The target is the energy transducer TonB from an unclassified Hymenobacter.

Target sequence: MVKPDEPARPVGGTEAFFAWIQENQKYPALARQRKVEGRVMMEFIVEKDGSLVEPKVIKRLGSGLDEEALRLIKAAPKWTPARYKGQPMKQKMVLPVVFQL

Starting nanobody, numbered sequentially along the chain: QVQLQESGGGLVQAGGSLRLSCAASGTSYMIIEMGWYRQAPGKERELVAGIINGVIKIYADSVKGRFTISRDNAKNTVYLQMNSLKPEDTAVYYCAVEELPDLRTPDLYKYWGQGTQVTVSS

A model of the two together, with the target as the first chain:
């Protein structure tokens, strides 16, 4: 598989993306009650058009947090796609979604 | 490989202030957390303050209202302003960085500074 020379990245940079995650996060009541916090590790594909597809939870926290992380990735704005020699290509990405009380 | 340079420790009277700084270099892709931990003799290392994803500030209960963490994103530098210092704040303070170096794997790596001594005398 061809390796991109420009990785996919969020429009506005990783800080804008994580700010969006923080602003749109809905902490599940069960997780808040149980005081569960941490990092849900997500995998997804950034398509040639920048859309985020095929999201998967690859490290779970439970208590509804995994479902919330999935919802956030599905609702997220498009990214700038990865490129190889100027041509857009899809790229599999791994990121944490951080939950902090 | 991430390298951390800490500065700003020292000896100060109770009620005084110090400002710690930590500059990170050699980062590969994405910093998840930058912050400060401390370890007093005979005690476990504990979180003092951190910035997660560049936006979430967290503090240990014992320092809330007295310490302020901030970050200069352009310089990958984190600062800890420590006001109203108490003898109980005496410890070695460690800068810590958690990074996702490769977008293809879920491995997060944590790096530690060498530590800087903060001593608060009564």
């Amino acid at each position: 598989m061809v390796k991109p020379d420009e990785p996919a990245r969020p429009v506005g940079g990783t800080e804008a993306f994580f700010a969006w995650i923080q602003e749109n996060q809905k902490y599940p009541a069960l997780a808040r009650q149980r005081k569960v916090e941490g990092r849900v590790m997500m995998e997804f594909i950034v398509e040639k058009d920048g859309s985020l597809v095929e999201p998967k939870v690859i490290k779970r926290l439970g208590s509804g947090l995994d479902e919330e992380a999935l919802r956030l990735i599905k609702a997220a704005p498009k990214w700038t796609p990865a490129r190889y020699k100027g041509q857009p290509m899809k790229q599999k990405m791994v990121l944490p979604v951080v939950f902090q009380l | 490989q991430v390298q951390l340079q800490e500065s700003g420790g020292g000896l100060v009277q109770a009620g005084g202030s110090l400002r710690l700084s930590c500059a990170a270099s050699g980062t590969s892709y994405m910093i998840i957390e930058m912050g400060w931990y401390r370890q007093a003799p005979g005690k476990e290392r504990e979180l003092v303050a951190g910035i997660i994803n560049g936006v979430i500030k967290i503090y240990a209960d014992s320092v809330k209202g007295r310490f302020t963490i901030s970050r200069d994103n352009a310089k990958n530098t984190v600062y800890l302003q420590m006001n109203s210092l108490k003898p109980e704040d005496t410890a070695v303070y460690y800068c810590a960085v958690e990074e996702l170096p490769d977008l293809r794997t879920p491995d997060l790596y944590k790096y530690w500074g060498q530590g800087t001594q903060v001593t608060v005398s009564s």

All structures and binding effects described here come from computation, and none has been measured.

The first step, L108I in CDR3, is predicted to bind worse than the starting design. L108 only grazes the target's R39 and M41, yet with isoleucine the model cannot place the binder reliably. Such light contacts do not explain the loss, and the starting design remains the current lead.

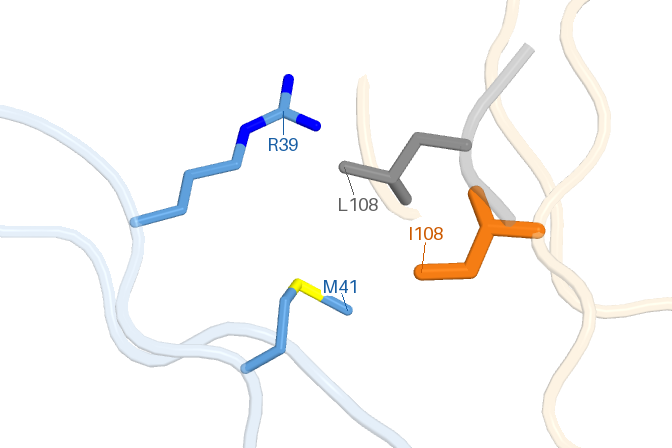
L108I beside target R39 and M41, with the old side chain in gray, the new one in orange and target residues in blue. The close-ups each come from a single predicted structure, whose polar contacts are dashed; the discussion ignores those that don't recur across predictions.

Making E98D and P106T together in CDR3 is predicted to be harmful. In the current lead, E98 forms a salt bridge with target R39 and P106 rests against target I58, while the variant's position is uncertain. Aspartate keeps the charge but shortens its reach, and threonine gives up proline's rigid ring. Either could be responsible, and both are dropped.

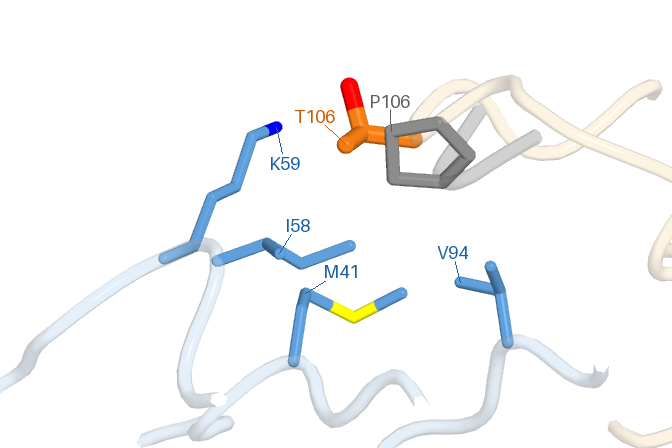
P106T with target M41, I58, K59 and V94.

With I32Y in CDR1, the nanobody is far less likely to bind, by the model. I32 sits against P96 on a target strand, and tyrosine leaves no dependable binding arrangement. The space probably suits a compact aliphatic side chain better than a large ring, so isoleucine stays.

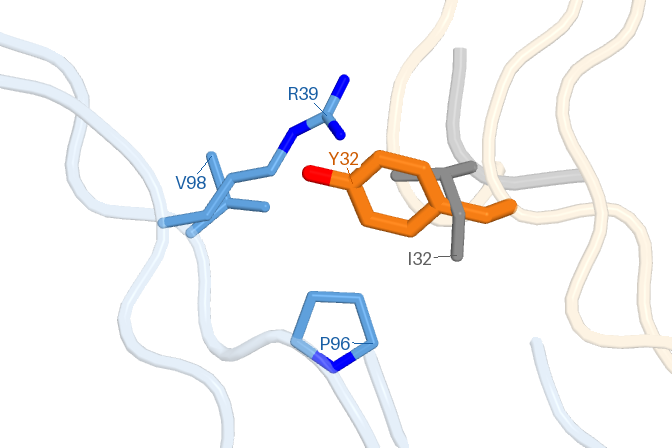
I32Y with target R39, P96 and V98.

L108M is predicted to be harmless, though no improvement. Methionine lies more fully against target R39 than leucine does, but binder I52 loses touch with target Q100, and binder L100 with target L95. These changes may offset each other, and the current lead is kept.

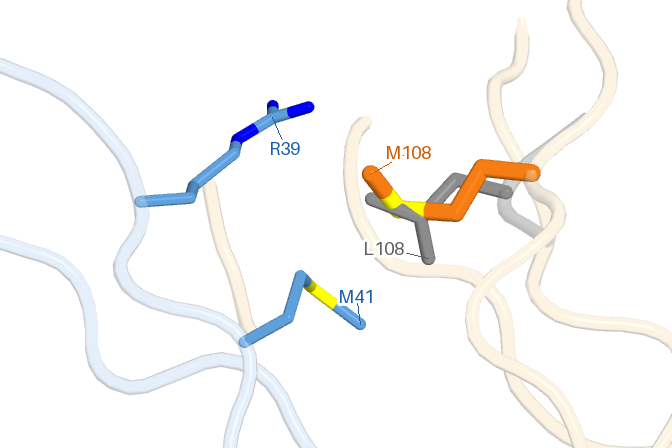
L108M with target R39 and M41.

The CDR1 mutation E33N is predicted to bind much worse. It removes a salt bridge to target R39, and the model no longer settles on a complex. A shorter, neutral amide is probably a poor substitute for a carboxylate beside this arginine, so E33 is retained.

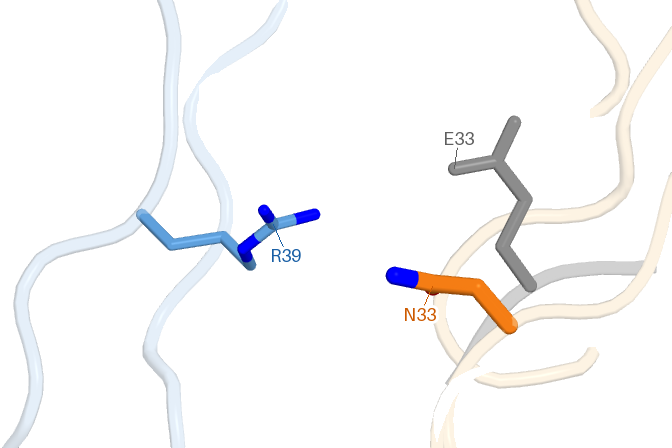
E33N with target R39.

L103P in CDR3 is predicted to be helpful, and it becomes the current lead. Like leucine, proline lies against target M93 and makes a backbone-to-backbone hydrogen bond with V94. Elsewhere, binder Y29 gains contact with target R9 and a hydrogen bond to the backbone of A8. Since the local contacts are unchanged, proline may help by holding the loop in a shape that fits the target strand.

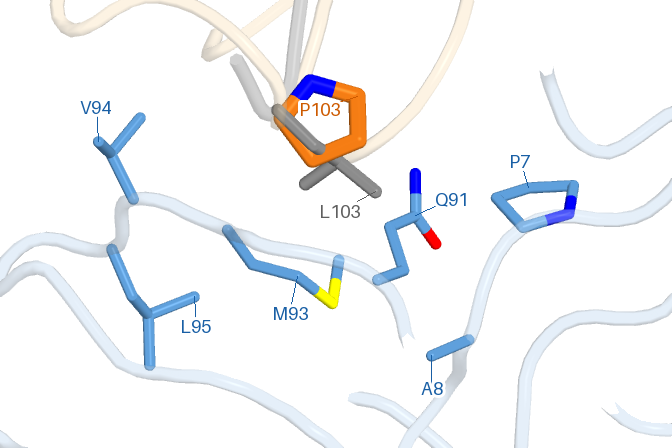
L103P with target P7, A8, Q91, M93, V94 and L95.

The next step combines Y29K and I32Y in CDR1 with N53M in CDR2, and is predicted to be very harmful. In the current lead, Y29 touches target P7, R9 and M93 and hydrogen-bonds to A8 and R9. I32 meets target P96, and N53 meets F18 and V98. The variant cannot be placed with confidence and is discarded. I32Y may be enough to explain this, given its effect alone, so little is learned about the other two.

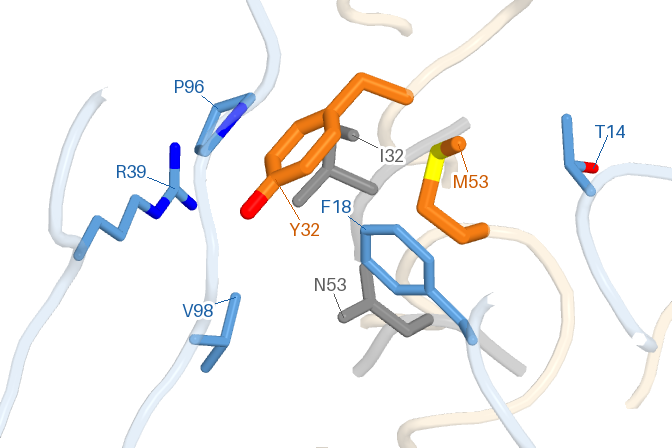
I32Y and N53M with target T14, F18, R39, P96 and V98.

G54F in CDR2 is predicted to bind better and is carried forward. Glycine makes no lasting contact, whereas phenylalanine covers T14, E15 and F18 on a target helix. Its neighbors engage too: N53 hydrogen-bonds to the backbone of target P96, V55 reaches F18, and I56 reaches V98. Binder Y29 lets go of target A8, R9 and M93, but burying the helix surface under an aromatic ring appears to be worth more.

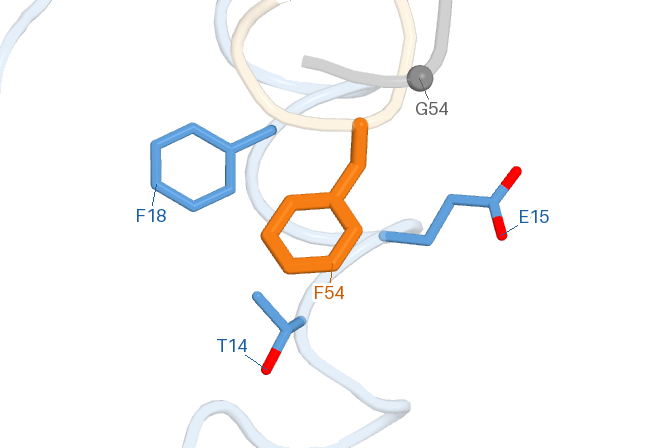
G54F with target T14, E15 and F18.

Adding I58K in CDR2 and T105S in CDR3 makes the design more likely to bind, by the model, and both join the current lead. Binder position 58 only skims target Q100 with either side chain, and S105 brushes target V94 where threonine had no stable contact. The larger changes lie elsewhere. N53 gains target V98, and P103 shifts from K92 to M93 and the backbone bond with V94, while binder L100 and P101 lose L95 and V94, respectively. The benefit may be indirect, and neither mutation can be credited alone.

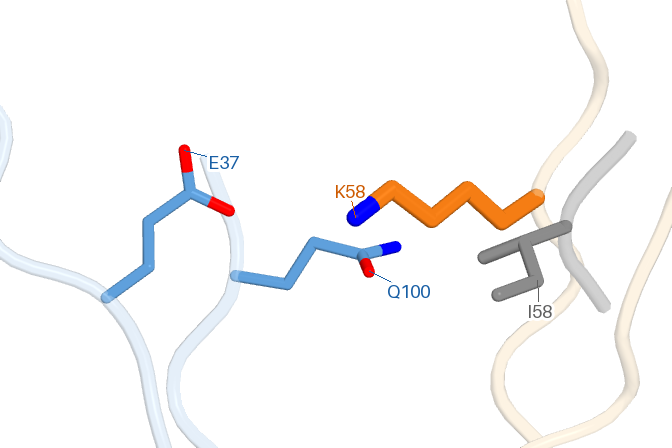
I58K with target E37 and Q100.

N53L with the CDR3 mutation R104D is predicted to bind far worse. L53 keeps target F18 and V98 and trades the hydrogen bond to P96 for a nonpolar contact. D104 turns a simple contact with target K92 into a salt bridge, and binder L100 regains L95. However, P103 loses target M93 and its backbone bond with V94, and P106 leaves K59. The new charge pair seemingly cannot make up for loosening CDR3, and the variant is set aside.

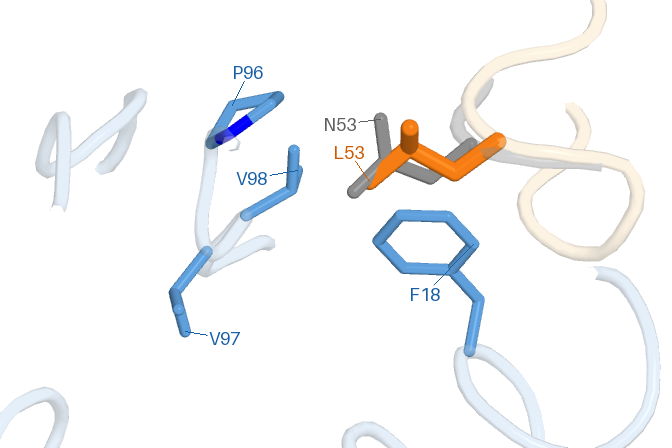
N53L with target F18, P96, V97 and V98.

K57N and K58R in CDR2, together with P103I, are predicted to be harmful. Position 57 remains at the fringe of target Q100, while R58 gains a hydrogen bond and closer contact with it. I103 preserves proline's interactions with target M93 and V94, but binder P106 slips off V94. Lost loop rigidity is one possible cause, though the contacts do not settle it. The current lead stands.

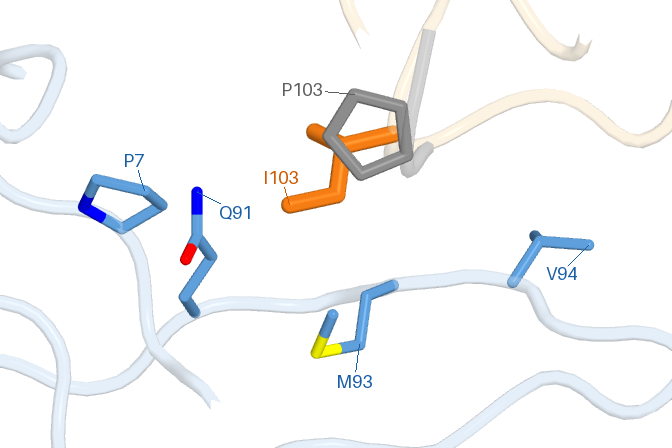
P103I with target P7, Q91, M93 and V94.

The combination of I32E, K57R and P106T is much less likely to bind, by the model, and is not kept. E32 holds on to target P96, loses F18 and forms a salt bridge with R39, while binder E98 loses its own bridge to that arginine. R57 still hardly reaches target Q100. T106 keeps target I58, gives up V94 and hydrogen-bonds through its backbone to K59, which also pairs with binder D107. Binder M30 gains target F18, but N53 loses its bond to P96. One reading is that E32 merely displaces an existing charge partner while putting a charge on a nonpolar patch.

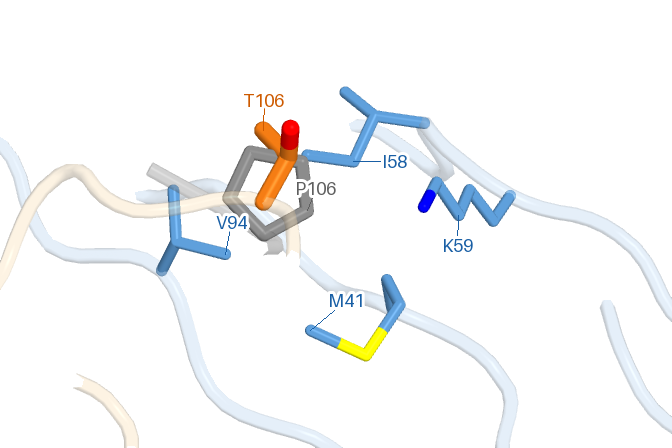
P106T with target M41, I58, K59 and V94.

Pairing I52L with N53L in CDR2 is predicted to be strongly harmful. L52 touches target V98 just as isoleucine does, and L53 again exchanges the hydrogen bond for nonpolar contact with P96. Farther away, binder I32 loses target P96 and L108 loses R39. The altered branching at 52 might disturb how the loops sit together, but this step does not isolate it. Neither mutation is adopted.

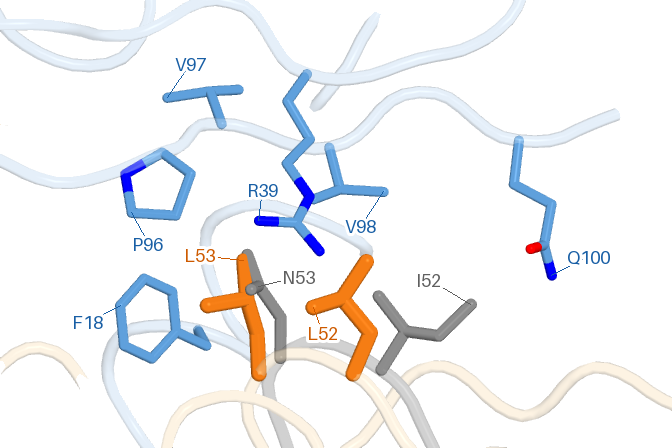
N53L and I52L with target F18, R39, P96, V97, V98 and Q100.

M30L in CDR1, made with N53L and L108T, is predicted to bind better, and the three enter the current lead. M30 only grazes target T14, whereas L30 settles against F18 and P96. L53 meets the same residues along with V98, giving up asparagine's hydrogen bond. Binder Y29 gains target M93 and a hydrogen bond to the V94 backbone, and I32 gains R39, although T108 draws back from R39 and P106 leaves V94. The leucines plausibly form a shared hydrophobic cluster between the target's helix and strand. N53L also appears in two unfavorable variants, so its value may depend on its companions.

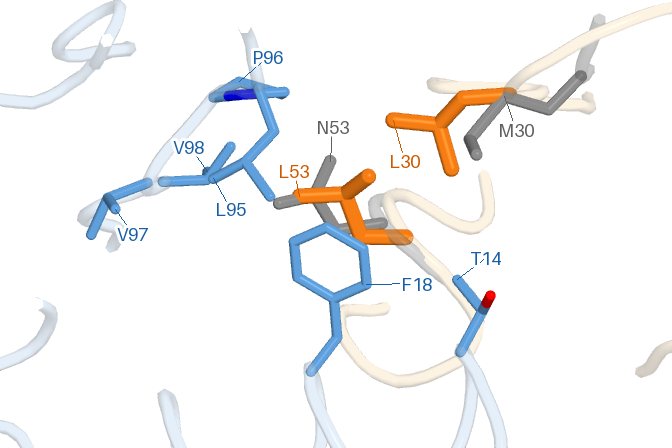
N53L and M30L with target T14, F18, L95, P96, V97 and V98.

I32V leaves predicted binding about the same. Valine still meets target P96 but no longer reaches R39, and binder L30 loses P96. A slightly smaller aliphatic side chain seems to be tolerated, but with no clear gain the current lead keeps isoleucine.

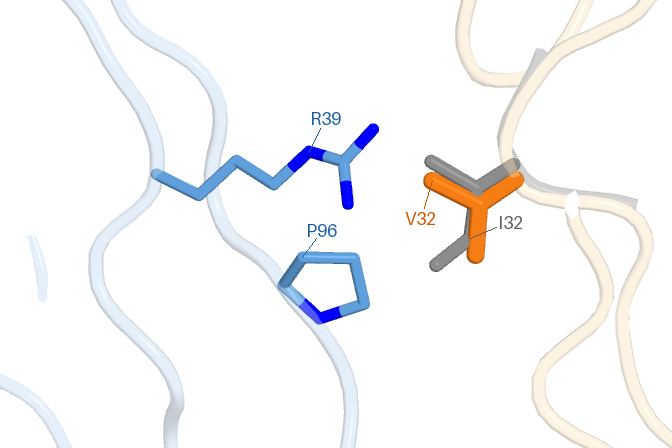
I32V with target R39 and P96.

I32R is predicted to bind far worse and is rejected. Isoleucine lies against target R39 and P96, and with arginine the model finds no trustworthy placement. A long, positive side chain would probably crowd this spot and repel R39, which agrees with the preference for compact nonpolar residues seen with tyrosine and valine.

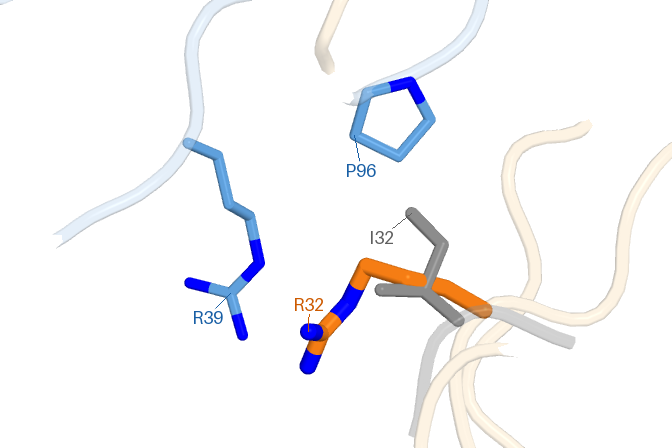
I32R with target R39 and P96.

Introducing L53W and F54H is predicted to be very harmful, so the current lead is unchanged. W53 touches the same target residues as leucine, F18, P96 and V98, but H54 keeps only E15 and loses T14 and F18. Binder V55 also leaves target A19, and K57 loses its backbone hydrogen bond to Q100. Tryptophan's bulk may push CDR2 away, or the more polar histidine may cover the helix poorly.

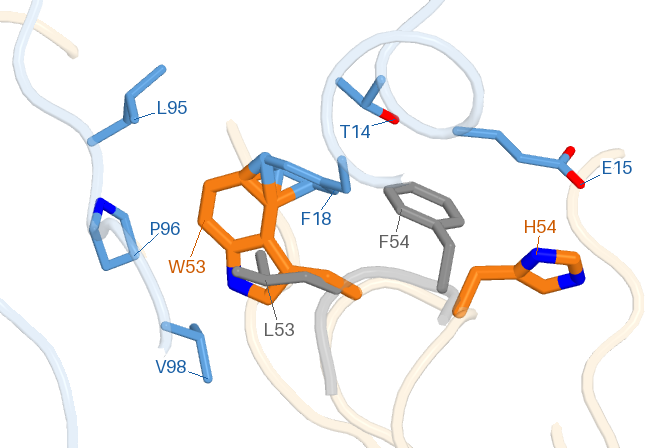
L53W and F54H with target T14, E15, F18, L95, P96 and V98.

F54D with I56T, also in CDR2, makes the design far less likely to bind, by the model. F54 covers target T14, E15 and F18, and I56 spans Q22, V98 and Q100, whereas the variant has no reliable bound position. Both mutations remove hydrophobic surface, and aspartate would also bring a negative charge near target E15. Their effects cannot be separated, and neither is kept.

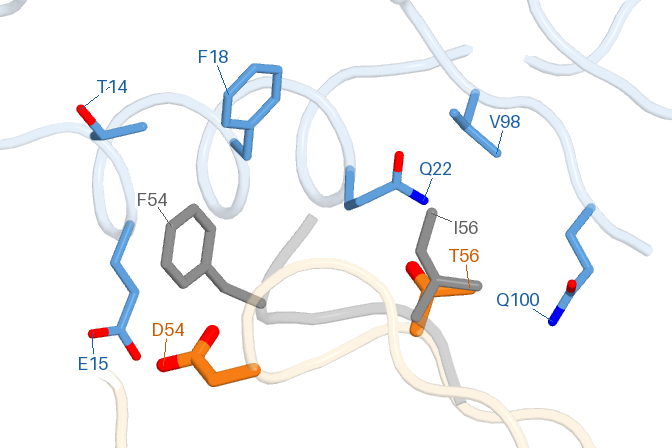
F54D and I56T, laid onto the earlier design's pose, with target T14, E15, F18, Q22, V98 and Q100.

Y29T together with I52Y is predicted to bind much worse and is discarded. T29 loses tyrosine's contact with target M93 and its hydrogen bond to V94, and Y52 fails to hold V98. Binder L30 moves from target F18 and P96 to T14, and I32 leaves R39. New contacts from binder L100 to target L95 and from P103 to K92 apparently do not compensate. Threonine may be too short for its site and tyrosine too bulky for the other.

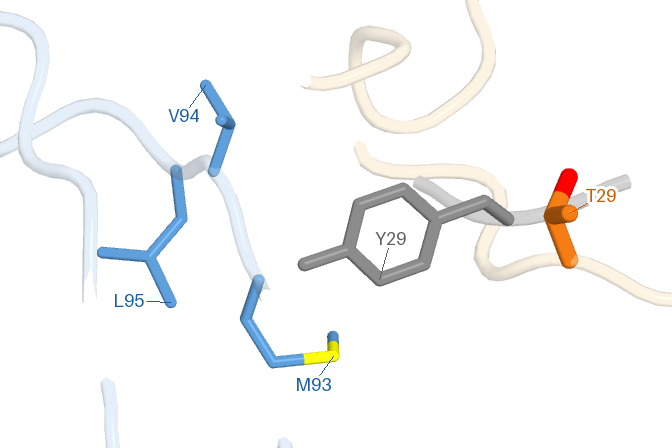
Y29T with target M93, V94 and L95.

The best design overall carries M30L, N53L, G54F, I58K, L103P, T105S and L108T. It is predicted to bind far better than the starting nanobody, with a confidently modelled interface.

Final sequence: QVQLQESGGGLVQAGGSLRLSCAASGTSYLIIEMGWYRQAPGKERELVAGIILFVIKKYADSVKGRFTISRDNAKNTVYLQMNSLKPEDTAVYYCAVEELPDPRSPDTYKYWGQGTQVTVSS

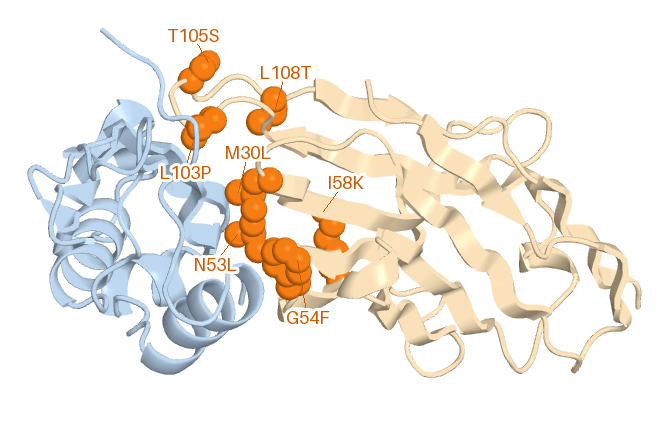
The final complex, with the target in pale blue, the binder in pale orange and the side chains that differ from the start as orange spheres.

Against this target, the predictions favor nonpolar coverage of F18, P96 and V98. Binder L30, I52 and L53 supply it, alongside a compact aliphatic residue at 32, either isoleucine or valine. Phenylalanine at 54, over target T14, E15 and F18, is the clearest case of a single mutation adding useful contact. V55 and I56 extend that cover toward target A19, Q22 and Q100.

Along the target's M93 and V94, the predictions favor tyrosine at binder position 29 and proline at 103, each hydrogen-bonding to the V94 backbone, with P106 resting on target I58 and K59. They also favor keeping glutamate near target R39. E98 makes the salt bridge in the final model, and replacing E33 is predicted to be costly in the starting design.

The changes most clearly disfavored are large or positively charged residues at 32 and loss of the charge at 33. Evidence from combined mutations also argues against glutamate at 32, polar residues at 54 and 56, and extra bulk at 52 and 53. A new salt bridge or hydrogen bond is no guarantee of better predicted binding, especially when the hydrophobic cluster or the backbone pairing with V94 weakens in exchange.